# A helical minibinder against ribosomal protein eL38

The starting design is an 81-residue minibinder whose three helices sit against eL38, a protein of the eukaryotic large ribosomal subunit. All structures and binding outcomes described here come from computation, not measurement.

Target: MRKCRAHFRFLRSGCGVLSKPNRSTVPRVSVTALQPRKIEEIKDFLLTARRKDAKSVKIKKNKDNVKFKVRCSRYLYTLVITDKEKAEKLKQSLPPGLAVKELK

Starting binder: PSKLYRAVERIFDRAVLEVESIVEREGNVSDFEILEMLYNFTVFDAEDYVFTRERFKGVTEEEIEATGMIFVQEMADLLAQ

Here is the predicted structure of the unmutated complex.
Amino acid sequence: MRKCRAHFRFLRSGCGVLSKPNRSTVPRVSVTALQPRKIEEIKDFLLTARRKDAKSVKIKKNKDNVKFKVRCSRYLYTLVITDKEKAEKLKQSLPPGLAVKELK
Amino acid sequence: PSKLYRAVERIFDRAVLEVESIVEREGNVSDFEILEMLYNFTVFDAEDYVFTRERFKGVTEEEIEATGMIFVQEMADLLAQ
Repeated sequence: MRKCRAHFRFLRSGCGVLSKPNRSTVPRVSVTALQPRKIEEIKDFLLTARRKDAKSVKIKKNKDNVKFKVRCSRYLYTLVITDKEKAEKLKQSLPPGLAVKELK
Repeated sequence: PSKLYRAVERIFDRAVLEVESIVEREGNVSDFEILEMLYNFTVFDAEDYVFTRERFKGVTEEEIEATGMIFVQEMADLLAQ
């Protein structure tokens, strides 16, 4: 038990413990199941970035693609673009009030 | 990788506080949603921290994800108790 890593209030909430389902049938957590929510089209990414709960965008340029990640209140959404010119155009089309950071 | 582990640990601990605040405010959050937020917030912030610092040069996205999953699995075990 790693209780020094968990906030006491979160664990002490206890409501989840009393109402938890039978664990014997729950599958273990996997990396695939927790991946960011994937957006497939540029227009859908722009719509997501325009949401009132969009907090920030991070851009990572890789050798073969450019990844855009938008963090909203509960979820992280990801768009992968292979065309670097379209990626640059998208970067310039992001809402002006949104915090944007480009990573290397 | 002890320096990466320690950096991700601090970031995870902050993510726990953030997720706790969300659960308190909004309620009706499943254990899976808690773990999803913890993992994604931790990895998102860890990438920002790690990829902007020379002392972590050469660290990959896969290493950050694997390290974040260590802490998320520990939380999943705690929630299952």

Binder helix 2 runs from the target's Ala33 and Leu34 across a basic sheet bearing Lys58, Lys69 and Arg71. Helix 1 reaches the target's Arg5 and His7, and helix 3 lies against its Val31 and Leu34.

## Helix 2 and the basic sheet

The first mutant is Y39L+D48E+T52N. Binder Tyr39 rests on the target's Leu34, Asp48 pairs with its Lys58 and Lys101, and Thr52 grazes its Lys101 and Leu103. The modelled interaction gets stronger, and all three swaps are kept. Leu39 still meets Leu34, the longer Glu48 retains both salt bridges while reaching Leu103, and Asn52 makes only light contact. Binder Leu35 also settles against Leu34. Closer packing may explain the gain, though no single swap can be credited.

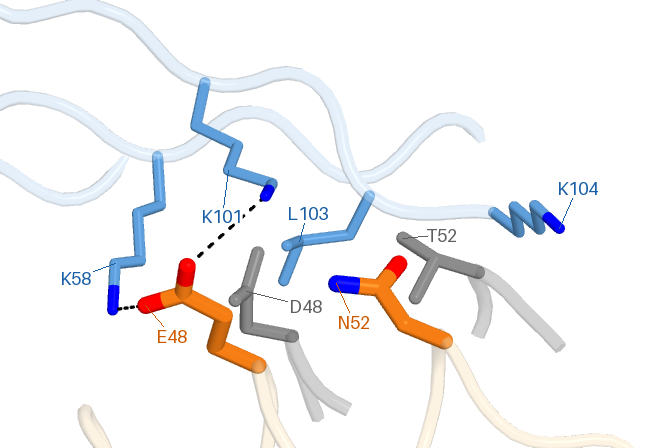
D48E and T52N beside target Lys58, Lys101, Leu103 and Lys104, with old side chains gray, new ones orange and target residues blue. Each close-up shows one of several predicted models, with close polar atoms joined by dashes; a bond that most other predictions lack is treated as absent in the text.

V43L enlarges a valine that only brushes the target's Lys69. Predicted affinity decreases. Leu43 finds no lasting contact, and binder Asn40 loses both its hydrogen bond to the target's Leu34 backbone and its packing on Pro36. The extra bulk probably disturbs how the helix sits.

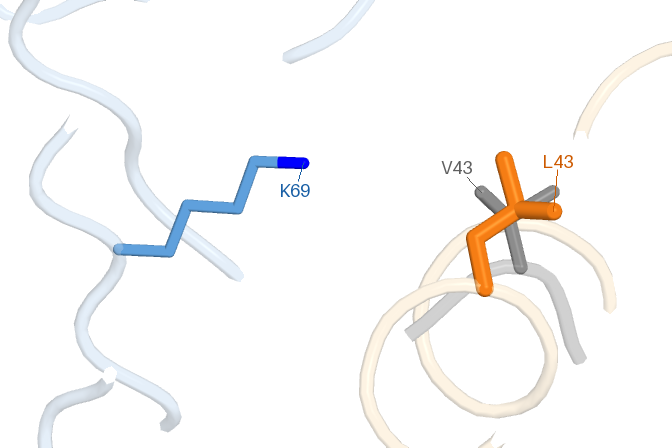
V43L near target Lys69.

In E9L+E24D+L39D, neither glutamate has a steady partner in the model of the best design so far, while Leu39 lies on the target's Leu34. The combination is predicted to be severely damaging. No reliable pose emerges, so there are no new contacts to read. A carboxylate pressed against leucine is a plausible culprit, but it is not tested alone.

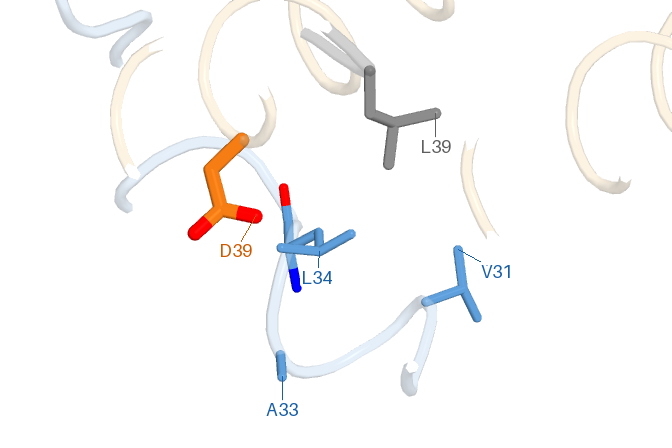
L39D, laid onto the earlier pose, with target Val31, Ala33 and Leu34.

E24Q+M37Q+F44Q puts glutamine in place of the unpaired Glu24, of Met37 against the target's Arg74, and of Phe44 among its Lys58, Lys69, Arg71 and Leu76. Predicted affinity falls sharply, and again the binder cannot be placed with confidence. Lysine and arginine have long nonpolar stems, and glutamine likely covers these less well than a ring or a methionine does.

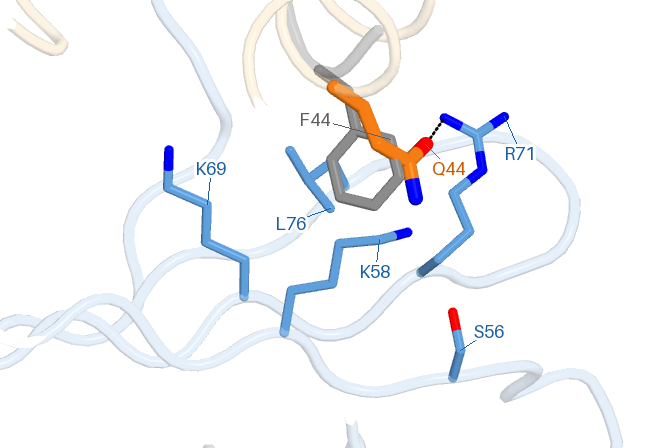
F44Q among target Ser56, Lys58, Lys69, Arg71 and Leu76.

## The Leu34 stretch and the N-terminal helix

E36Q neutralizes a glutamate that pairs with the target's Arg37 and leans on its Tyr75. This swap is predicted to be advantageous and is carried forward. Gln36 packs against the target's Leu34 and hydrogen bonds to the Gln35 backbone, while binder Glu65 gains a bond to Gln35. An amide can donate a hydrogen bond where a carboxylate cannot, which seems to be worth more here than the salt bridge.

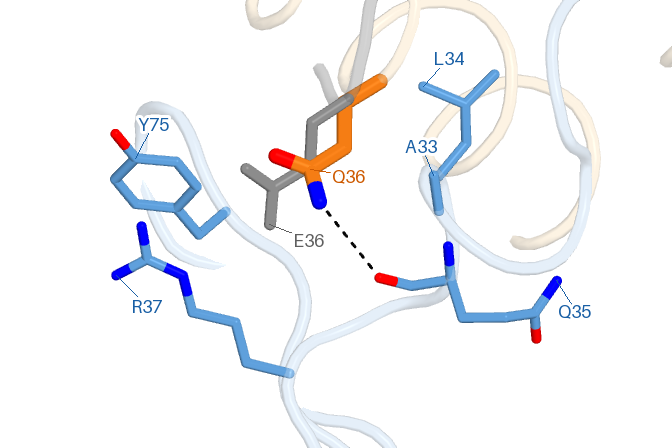
E36Q with target Ala33, Leu34, Gln35, Arg37 and Tyr75.

On helix 3, F71I replaces a ring that scarcely reaches the target's Arg5. The modelled interaction gets much weaker. Ile71 has no steady contact, and helix 1 loses those of Phe12 and Asp13 with the target's Arg5 and of Val19 with its Phe8. Phe71 may therefore act within the binder, holding helix 1 in position.

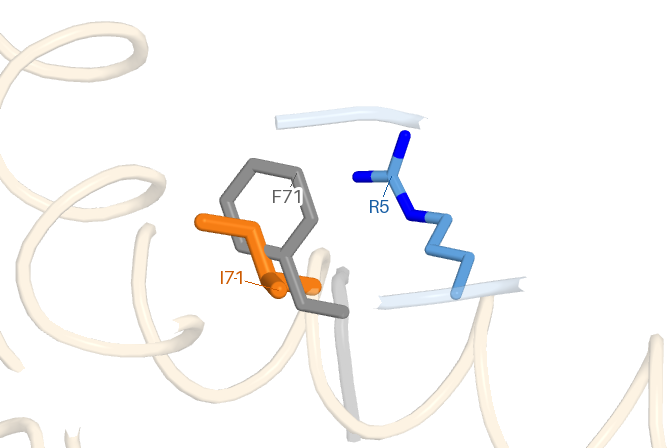
F71I near target Arg5.

E24R reverses a charge that lightly touches the target's Leu11. Predicted affinity is essentially unchanged, and Glu24 stays. Arg24 does pack on Leu11 and hydrogen bond to the target's His7, but these peripheral contacts apparently add little.

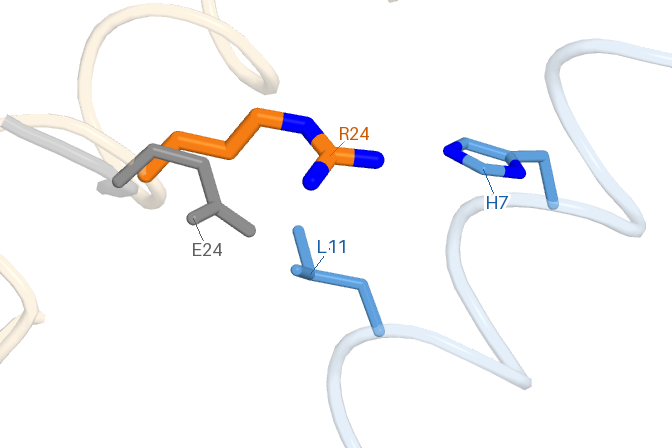
E24R with target His7 and Leu11.

L35A+F44G+L79R alters Leu35 on the target's Leu34, Phe44 on the basic sheet, and Leu79, which skims the target's Phe8 and Arg12. Together they are predicted to be highly damaging. The pose shifts, and although Ala35 still meets Leu34, Gly44 keeps only faint contact with Lys58 and Leu76. Arg79 contacts the target's Arg23, Ser24 and Val26, bringing two positive charges close. Lost packing, glycine's poor fit in a helix and repulsion could all contribute.

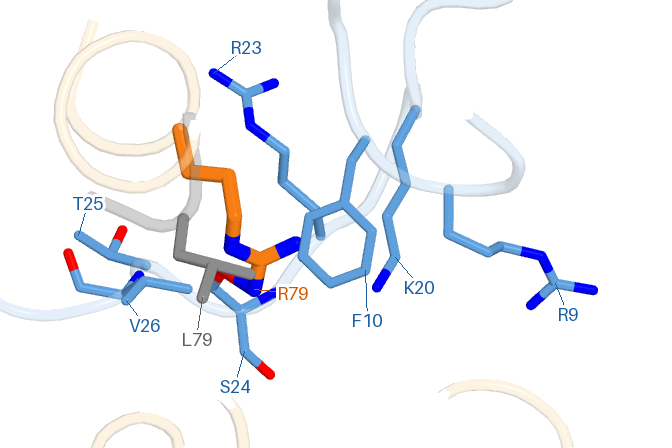
L79R, with the old binder laid onto the new pose, near target Arg23, Ser24 and Val26.

E9M removes a glutamate that, in the current model, forms a salt bridge with the target's Arg5. The swap is predicted to be tolerated, without a gain, and is not kept. Met9 just brushes the target's Arg12, and binder Phe12 leaves Arg5, suggesting that these contacts are dispensable.

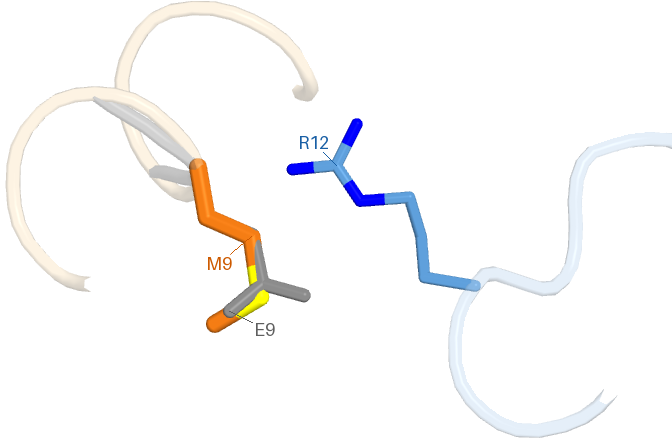
E9M, with the old binder laid onto the new pose, near target Arg12.

Q36V shortens the glutamine that engages the target's Leu34 and the Gln35 backbone. The modelled interaction weakens. Val36 keeps the Leu34 packing but cannot make the hydrogen bond, so nonpolar contact alone appears to be a poorer fit.

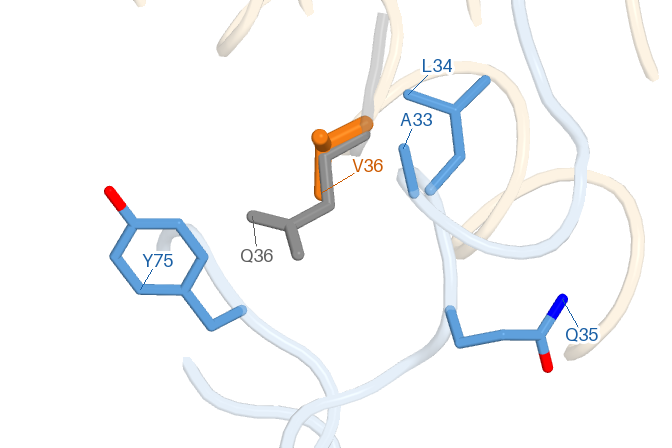
Q36V with target Ala33, Leu34, Gln35 and Tyr75.

M69P replaces a helix 3 methionine spanning the target's Val29, Val31 and Leu34. Predicted affinity decreases steeply. Pro69 reaches only Val31, and binder Gln36 loses its backbone hydrogen bond. Proline covers less of this hydrophobic patch and probably distorts the helix too.

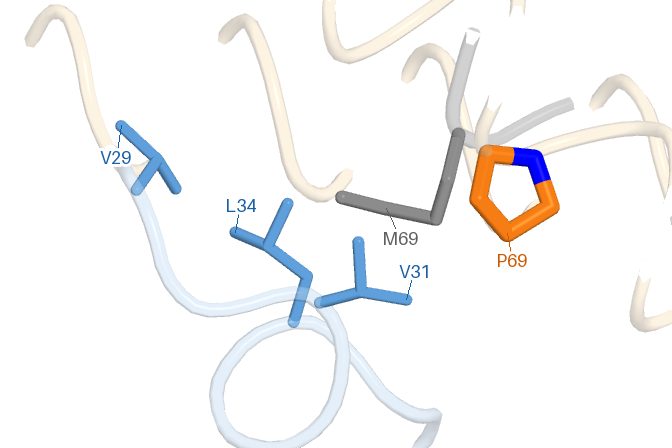
M69P against target Val29, Val31 and Leu34.

## The rim and the middle of helix 2

In V23E+V29W+F51W, binder Val23 grazes the target's Phe8, binder Val29 grazes its Arg12 and Arg74, and Phe51 lies on its Lys60. The modelled interaction becomes far weaker. Trp29 packs on the target's Arg74 and Tyr75, Trp51 adds Leu103, and Glu23 faintly touches Arg5 and Ala6. The pose shifts, however, with binder Phe12 and Asp13 moving from Arg5 to Arg12. The added bulk or charge may displace the original fit.

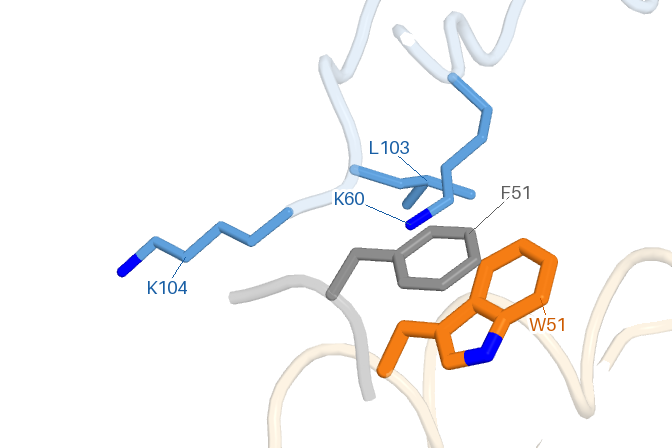
F51W with target Lys60, Leu103 and Lys104.

V29D+Q36R+M37I changes the same lightly engaged valine, the glutamine bonded to the target's Gln35 backbone, and the methionine on its Arg74. This mutant is predicted to be very damaging, and yields no trustworthy pose. Arginine may be unwelcome on so basic a surface, and branched isoleucine may not replace methionine, but the effects cannot be separated.

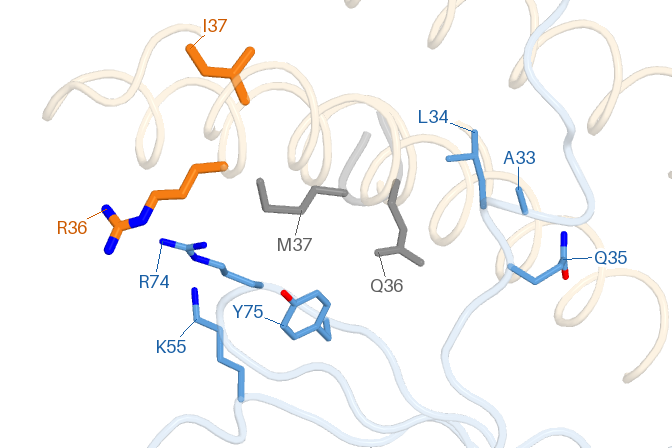
Q36R and M37I, laid onto the earlier pose, near target Leu34, Gln35, Arg74 and Tyr75.

A15T+Y49E+R53N changes three residues with no steady target contact. Predicted affinity increases, making this the best design so far. The new side chains make no steady contact either, though binder Asn52 gains a hydrogen bond to the target's Lys104 backbone. The contacts explain little; a more negative binder may simply suit this positive target.

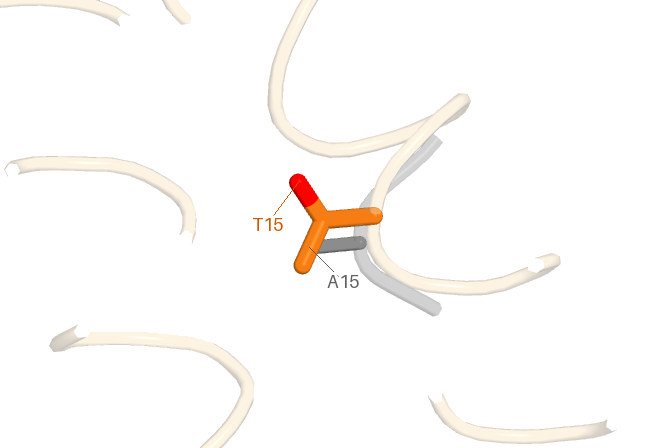
A15T, with no target residue close enough to be drawn.

E24H replaces a glutamate that now rests on the target's Leu11. The modelled interaction is about as strong as before, so Glu24 remains. His24 has no lasting contact, which, as with arginine, suggests this position contributes little.

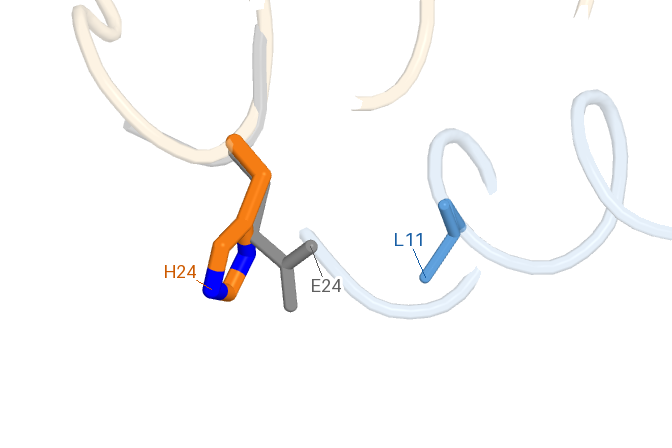
E24H near target Leu11.

N40G removes the side chain that hydrogen bonds to the target's Leu34 backbone and packs on its Pro36 and Leu76. There is a large drop in predicted affinity. Gly40 retains only a trace of contact with Leu76. The loss of a snug polar anchor is the likely reason, perhaps compounded by a more flexible helix.

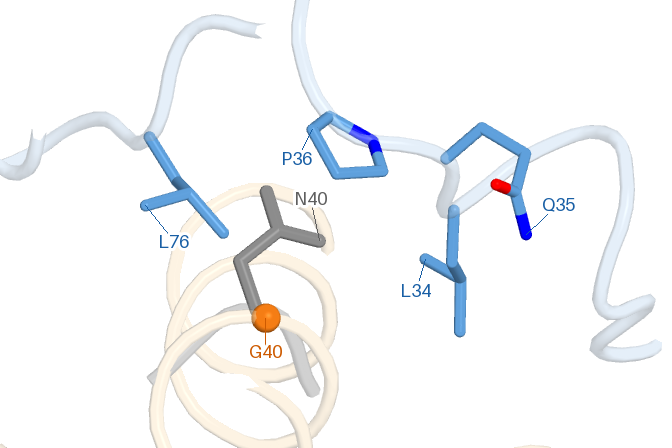
N40G with target Leu34, Gln35, Pro36 and Leu76.

Q36Y+N40S+E47D changes both amides that bind the target's Leu34–Gln35 backbone, and shortens the glutamate paired with its Lys69. The modelled interaction gets much weaker. Tyr36 packs widely and bonds to the target backbone at Gln35, Arg37 and Leu76, and Asp47 keeps the salt bridge. Ser40, however, touches only Leu76. As with glycine, the missing Asn40 contacts may be decisive, although serine is not tested alone.

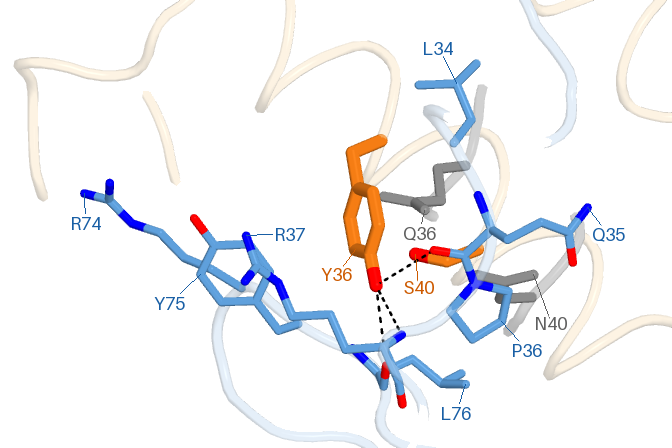
Q36Y and N40S with target Leu34, Gln35, Pro36, Arg37, Tyr75 and Leu76.

D13Q takes away a helix 1 salt bridge to the target's Arg5. Predicted affinity holds roughly level, and the swap is not adopted. Gln13 has no steady partner and the pose shifts, hinting that this region can sit in more than one way.

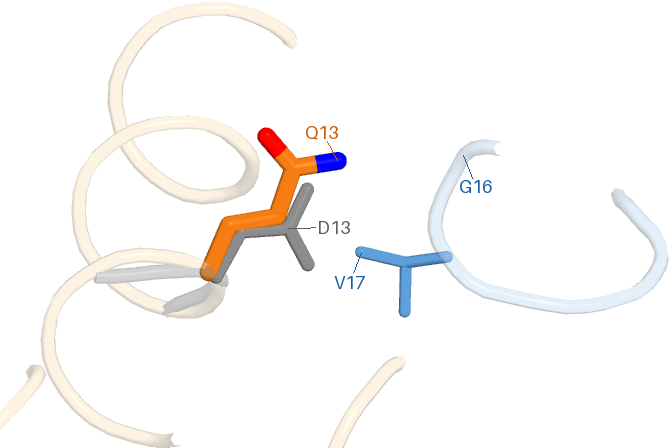
D13Q, with the old binder laid onto the new pose, near target Gly16 and Val17.

## What the target favors

The best design overall carries A15T+E36Q+Y39L+D48E+Y49E+T52N+R53N. Its interface is modelled with confidence, and its predicted affinity is far above that of the start.

Final binder: PSKLYRAVERIFDRTVLEVESIVEREGNVSDFEILQMLLNFTVFDAEEEVFNNERFKGVTEEEIEATGMIFVQEMADLLAQ

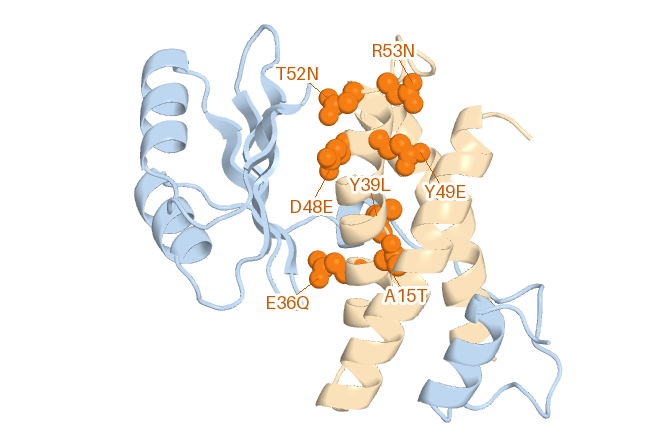
The final complex, with the target pale blue, the binder pale orange and side chains that differ from the start as orange spheres.

The predictions favor a binder anchored on the target's Leu34 stretch and the adjoining sheet. The clearest preferences, from single swaps, are Gln36 and Asn40 bonding to the target backbone, Met69 covering the target's Val29, Val31 and Leu34, and Val43 and Phe71 apparently supporting the fit. Combined swaps point less firmly to nonpolar Leu35 and Leu39 beside Leu34, Met37 on Arg74, and aromatic Phe44 across the sheet. Acidic side chains such as Glu47 and Glu48 complement the target's lysines, while binder positions 9, 13 and 24 each tolerate some change.

The models argue against glycine or proline at the helical contact positions, and against extra bulk at 43. More tentatively, they disfavor a charge at 39 and arginine near the target's own basic residues. Added contacts, whether at the rim or in place of the Asn40 anchor, do not by themselves raise predicted affinity.